# A nanobody against a bacterial nucleotidyltransferase

The target is a bacterial nucleotidyltransferase: MERIPVDRLVEICRAHGTKSVALFGSVVRGDAGPDSDIDVLVEFGRPVGLLALVRLERELSEAMGRDVDLLTSDAISPHLRDEILRSRQVVYEATG

The starting nanobody, numbered sequentially: QVQLQESGGGLVQAGGSLRLSCAASGYTDYINIMGWYRQAPGKEREFVAAIAYNGNANYADSVKGRFTISRDNAKNTVYLQMNSLKPEDTAVYYCAAGLSARRLGDYWGQGTQVTVSS

The predicted pose of the binder on its target:
């Protein structure tokens, strides 16, 4: 039954300065298997570089024991961004 | 159904410059990150540079300050400006692309040879 340890995922993301975390893709649609990639959309409170994303993505993948694809909305094409924002499930959002 | 086509490789003297291009074609809606790897004879393929859709870039330490990655999103094309070239930059340079940093390398070009002579 272990699906996604969302509390752990959010904990790691918050330690990296994110202000929101969402899941999208097959995990949200309910057609993911136990080995499916975890697609994660994050927003940071301040601009971050590509290296910071790479480091967070690796840390999440290690902690989840599954591959994690980490995106931010401003770093992806507008078409893909719109698709993801329509279908995402927000699992953490900072107040204020 | 995504093809990456590199161009711009060649022979150049040490201290010189080259500019590589890589155009993506086919179904490119899910191409967000693009980048370059290189492979010298007898060595493993190594990361050179990557760039996200918004222009955020990351470089290997060995090329920082000498190489600049850029992209033209309207053309689905990534560029690598290589300045102050050294003989140790000699390699086959491969374009790479994917959805995310982990997926950089879901698509590869065929490679373009860069040779830096002393």
């Amino acid at each position: 039954m272990e699906r996604i340890p969302v509390d752990r995922l959010v904990e790691i993301c918050r330690a990296h300065g994110t202000k929101s975390v969402a899941l999208f893709g097959s995990v949200v649609r309910g057609d993911a298997g136990p080995d499916s990639d975890i697609d994660v959309l994050v927003e940071f409170g301040r601009p971050v570089g590509l290296l910071a994303l790479v480091r967070l993505e690796r840390e999440l993948s290690e902690a989840m024991g599954r591959d994690v694809d980490l995106l931010t909305s401003d770093a992806i094409s507008p078409h893909l961004r719109d698709e993801i924002l329509r279908s995402r499930q927000v699992v953490y959002e900072a107040t204020g | 159904q995504v093809q990456l086509q590199e161009s711009g490789g060649g022979l150049v003297q040490a201290g010189g410059s080259l500019r590589l291009s890589c155009a993506a074609s086919g179904y490119t809606d899910y191409i967000n990150i693009m980048g370059w790897y290189r492979q010298a004879p007898g060595k493993e393929r190594e990361f050179v540079a990557a760039i996200a859709y918004n222009g955020n870039a990351n470089y290997a330490d060995s090329v920082k300050g000498r190489f600049t990655i850029s992209r033209d999103n309207a053309k689905n094309t990534v560029y690598l400006q290589m300045n102050s070239l050294k003989p140790e930059d000699t390699a086959v340079y491969y374009c790479a692309a994917g959805l995310s940093a982990r997926r950089l390398g879901d698509y590869w070009g065929q490679g373009t040879q860069v040779t830096v002579s002393s």

Every structure and binding effect here comes from computation, not experiment.

## CDR1 and CDR3

The binder's Asn32 rests on target Ile76 and hydrogen-bonds to the Ser77 backbone, while its Ser100 bonds to target Asp69. Does predicted binding go up, down or stay flat after N32T + S100H? Down, sharply. No reliable pose emerges. Either swap could disrupt a hydrogen bond, so neither can be singled out.

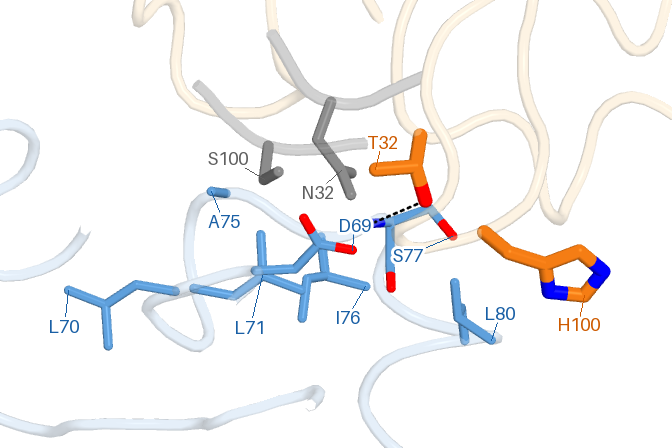
N32T + S100H near target Asp69, Ile76 and Ser77, with old side chains gray, new ones orange and target residues blue. Only one of the repeated predictions is pictured each time, with dashes for its possible hydrogen bonds; the text counts only contacts that most of the models share.

The binder's Ile33 leans on target Leu50. Is I33S deleterious? Yes, severely, in the prediction, and the binder's placement becomes uncertain. A small polar serine may be a poor leucine partner, or may support the loop less well.

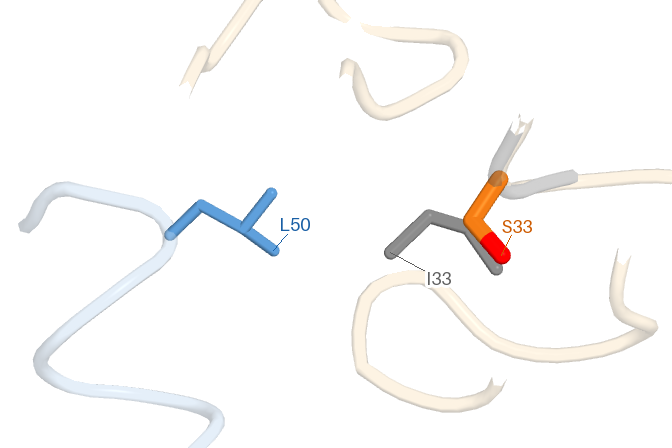
I33S beside target Leu50, overlaid on the earlier pose.

The binder's Arg103 forms salt bridges with target Asp37 and Asp69. Does R103Y bind more tightly or more loosely? Far more loosely, the model says, offering no trustworthy pose. Tyrosine probably fails to replace the positive charge these aspartates attract.

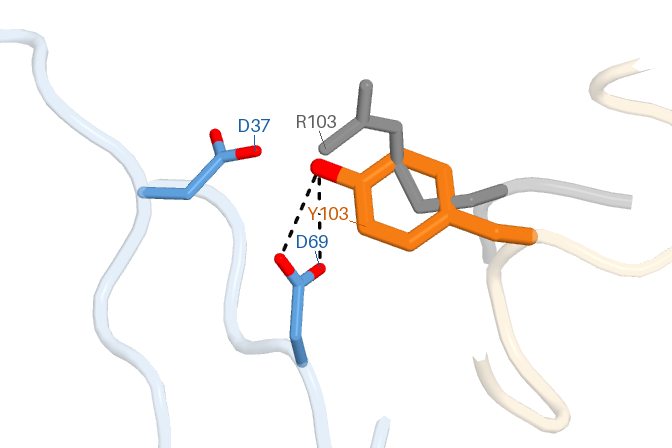
R103Y beside target Asp37 and Asp69.

Next door, Arg102 pairs with target Asp37, Asp67 and Asp69, and its backbone bonds to Glu57. Would binding suffer with R102I? Yes, a large loss is predicted, with no convincing complex. A branched, greasy side chain seems ill suited to such polar surroundings. The starting design remains the current lead.

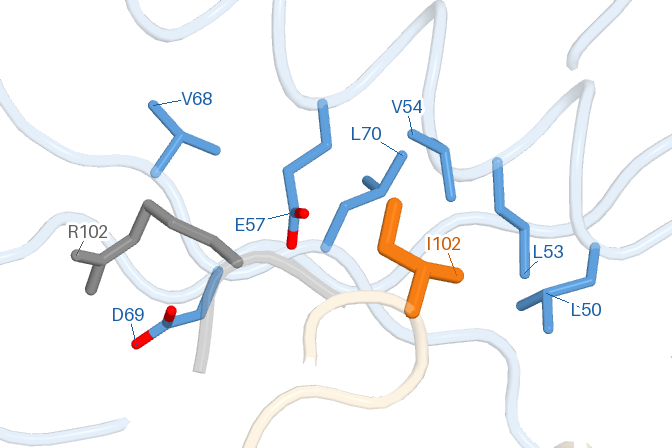
R102I near target Glu57, Val68 and Asp69, overlaid on the earlier pose.

## The helix at Val54 and the surface around Leu71

The binder's Ala101 only grazes target Val54 and Glu57. Is A101P a better, worse or equivalent binder? Better, by prediction, and it becomes the current lead. Proline nestles against target Leu53, Val54 and Glu57, although binder Ile33 loses touch with Leu50. The ring likely fills space along this helix and may stiffen CDR3.

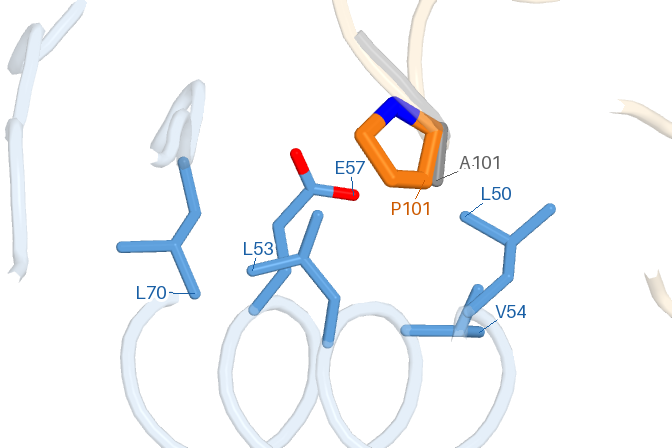
A101P against target Leu53, Val54 and Glu57.

The binder's Tyr53 lies across target Ala75 through Pro78, with a backbone bond to Ala75, and its Leu99 contacts target Leu71. Which way does Y53N + L99P move binding? Down, in the model. Asn53 keeps only Ala75, and Pro99 hardly reaches Leu71. The binder's Tyr30, Ser100 and Arg103 also lose links to target Glu83, Glu57 and Asp37, respectively. Reduced packing at either swapped position could be responsible.

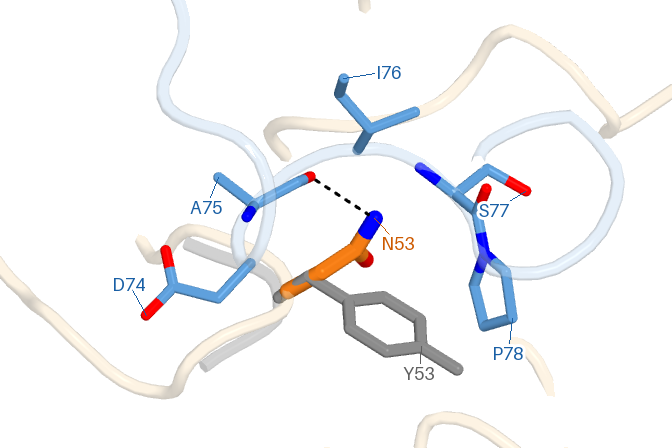
Y53N beside target Asp74 through Pro78.

Binder Leu99 sits on target Leu71, while Arg102 bridges the aspartates and bonds to Glu57 and the Val68 backbone. Is L99F + R102N harmful? No, it is predicted to help, and both swaps join the current lead. Phe99 spreads across target Phe24, Asp69, Leu71 and Leu80. Asn102 gives up the salt bridges but keeps the Glu57 and Val68 bonds, while binder Tyr30 loses its bond to Glu83. Broader packing may drive the gain, though neither swap is tested alone. Position 102 apparently can do without a charge.

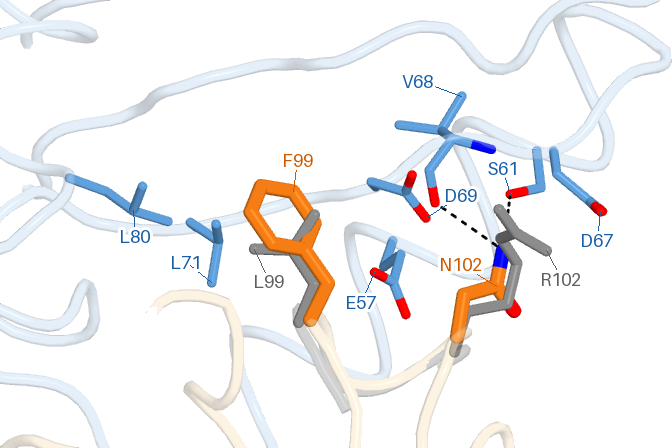
L99F + R102N among target Glu57, Val68, Asp69, Leu71 and Leu80.

Binder Asn32 still holds target Ile76 and the Ser77 backbone. Does N32G tighten or loosen the grip? The predicted grip is much looser. Glycine merely brushes target Ala75. This lone swap suggests that asparagine's packing and hydrogen bond matter, though glycine may also slacken the loop.

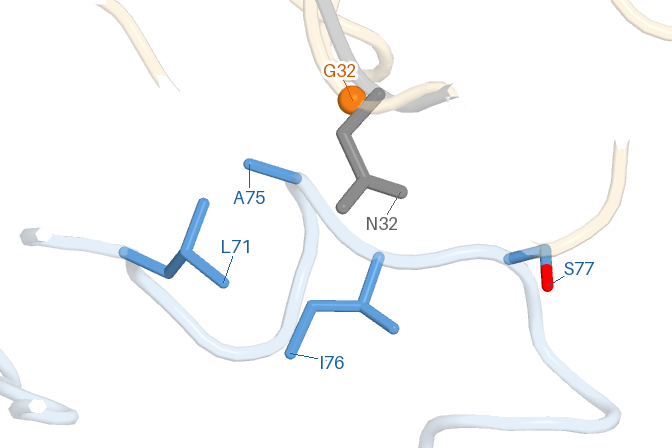
N32G near target Ala75, Ile76 and Ser77.

## Leu50 and the acidic patch

The binder's Ala52 scarcely meets target Leu50 and Ala75, and its Arg103 pairs with Asp37 and Asp69. Would A52L + R103K hurt binding? No, modelled binding improves, making this mutant the current lead. Leu52 packs against Leu50 and Ala75, binder Ile33 regains Leu50, and Lys103 adds a salt bridge to target Asp67. Fuller hydrophobic packing, better charge pairing or both could explain it.

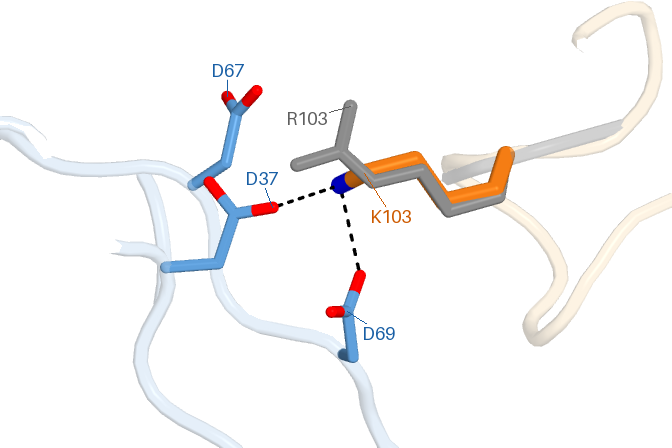
R103K among target Asp37, Asp67 and Asp69.

Binder Pro101 rests on target Val54 and Glu57, and Asn102 bonds to Glu57, Ser61 and the Val68 backbone. How does P101D + N102G rate? As a far worse binder, computationally. Asp101 relocates to target Leu70, Leu71 and Thr72, Gly102 makes only glancing contact, and interactions shift in the other loops too. Replacing proline and adding glycine may let CDR3 slip off the helix, which the new hydrogen bonds evidently do not offset.

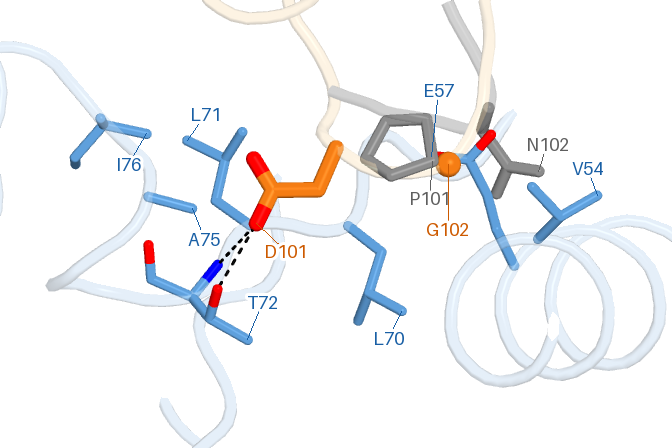
P101D + N102G near target Val54, Glu57 and Thr72, with the old binder overlaid on the new pose.

The binder's Tyr30 touches target Leu80, and its Phe99 covers Phe24, Asp69 and Leu71. Up, down or flat for Y30F + F99R? Predicted binding drops steeply. Phe30 keeps Leu80, which binder Asp29 now also touches, while Arg99 trades the ring's packing for salt bridges to target Asp39 and Asp69. That trade is the likelier cause, suggesting that hydrophobic cover matters more here than charge.

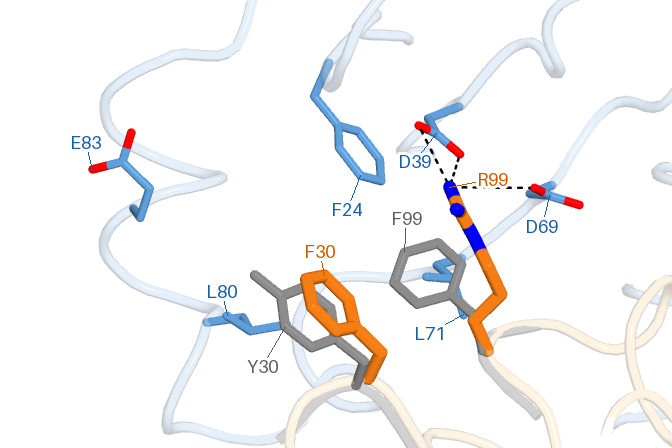
Y30F + F99R near target Phe24, Asp39, Asp69, Leu71 and Leu80.

Binder Pro101 meets target Val54 and Glu57, while Lys103 engages Asp37, Asp67 and Asp69. Is P101D + K103L damaging? Yes, heavily, by prediction, and no dependable pose remains. Adding an acid and removing a base probably both work against binding to this negative surface.

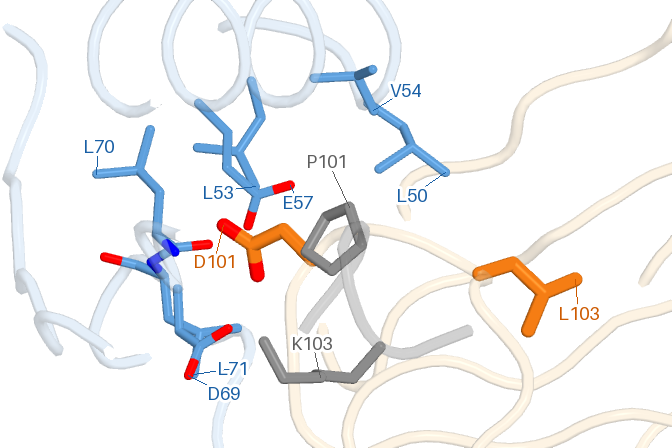
P101D + K103L near target Val54, Glu57 and Asp69, overlaid on the earlier pose.

## The Ala75–Pro78 stretch and the rim

The binder's Asn32 contacts target Ile76 and Ser77, and its Tyr53 spans Ala75 through Pro78. Is binding tighter or looser with N32M + Y53M? Much looser, the model suggests, and it cannot place the binder with confidence. Methionine offers neither asparagine's amide nor tyrosine's flat ring, and either loss might be enough.

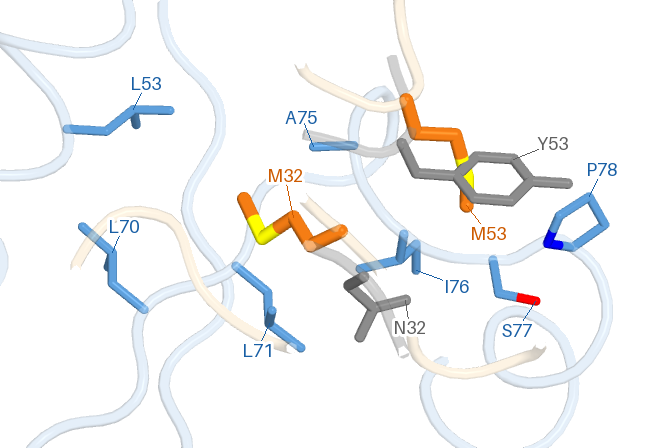
N32M + Y53M beside target Ala75 through Pro78.

Binder Asn56 bonds to the target's Val48 backbone, and Asn102 to Glu57, Ser61 and Val68. Would N56Y + N102S cost binding? Yes, it is expected to. Tyr56 exchanges its hydrogen bond for packing on target Val48 and Gly49, and Ser102 retains only the backbone bond to Glu57. Serine may be too short, but the effects cannot be separated.

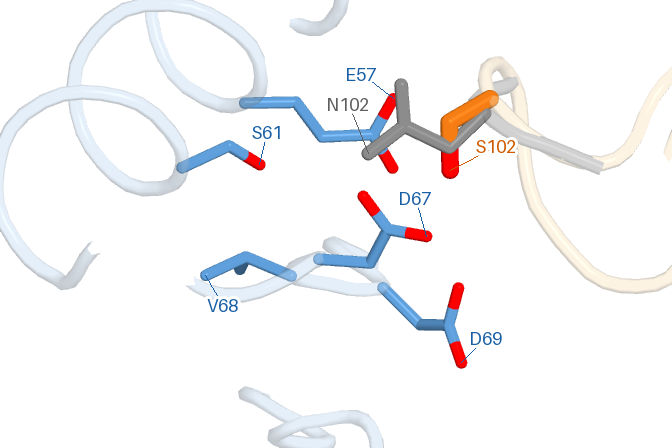
N102S near target Glu57, Ser61 and Val68.

The binder's Ala50 lightly touches target Leu50, while Tyr53 covers Ala75 through Pro78. Better, worse or equivalent with A50G + Y53D? Far worse in the prediction, with no credible pose. Aspartate removes the ring and puts a charge near target Asp74, while glycine might unsettle the base of CDR2.

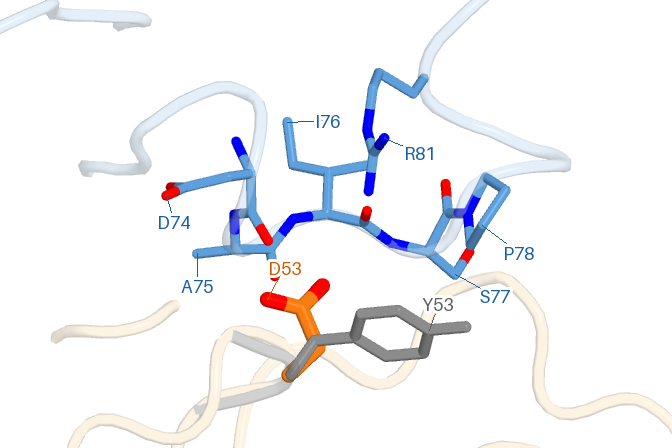
Y53D beside target Asp74 through Pro78, overlaid on the earlier pose.

The binder's Asp106 has no lasting contact with the target. Does D106K shift binding? Predicted binding stays about flat, so the current lead stands. Lysine makes no steady contact either, which probably explains why reversing the charge matters so little.

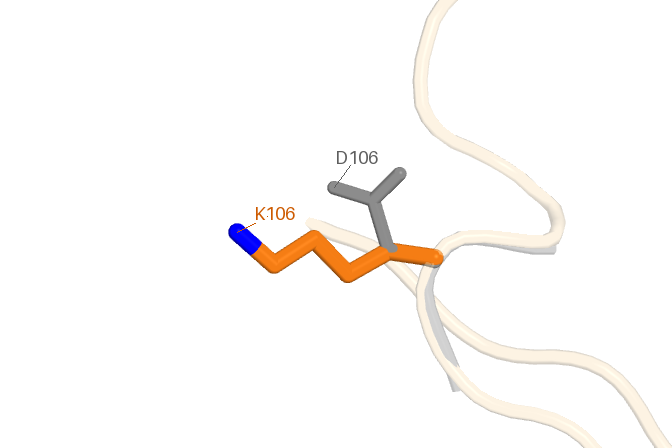
D106K, with no target residue close enough to draw.

## What this target wants

The best design carries A52L + L99F + A101P + R102N + R103K. It has a confidently modelled interface and is predicted to bind far better than the start.

Its sequence: QVQLQESGGGLVQAGGSLRLSCAASGYTDYINIMGWYRQAPGKEREFVAAILYNGNANYADSVKGRFTISRDNAKNTVYLQMNSLKPEDTAVYYCAAGFSPNKLGDYWGQGTQVTVSS

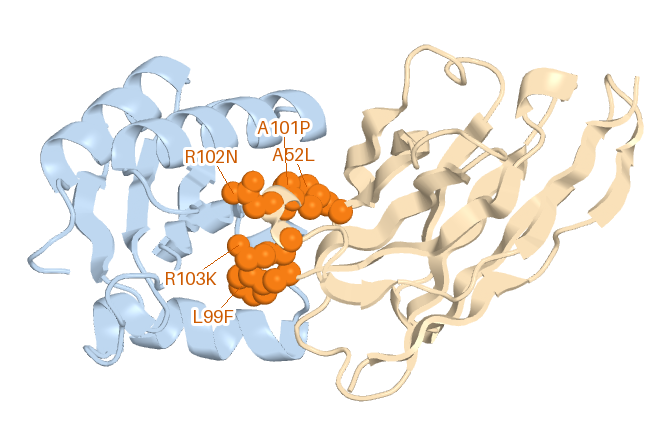
The final complex, target pale blue and binder pale orange, with side chains changed from the start as orange spheres.

The predictions favor hydrophobic packing flanked by well-placed polar groups. For packing, they favor binder Ile33 and Leu52 against target Leu50, Pro101 against Val54 and Glu57, and aromatic rings at 53, over Ala75 through Pro78, and at 99, over Phe24 and Leu71.

For polar contacts, they favor a positive charge at binder position 103, facing target Asp37, Asp67 and Asp69. Binder Asn32 bonds to the target's Ser77 backbone, and Asn102 reaches Ser61 and Val68. The design also keeps Asn56 and Ser100, bonded to target Val48 and Asp69. The evidence for positions 52, 53, 56, 99 and 100, and for Asn102 and Lys103 specifically, comes from paired swaps.

The predictions argue against shrinking binder Asn32 or Ile33, placing isoleucine at 102 and removing the charge at 103. Less directly, they discourage acids at 53 or 101 and giving up either aromatic ring, even for new salt bridges.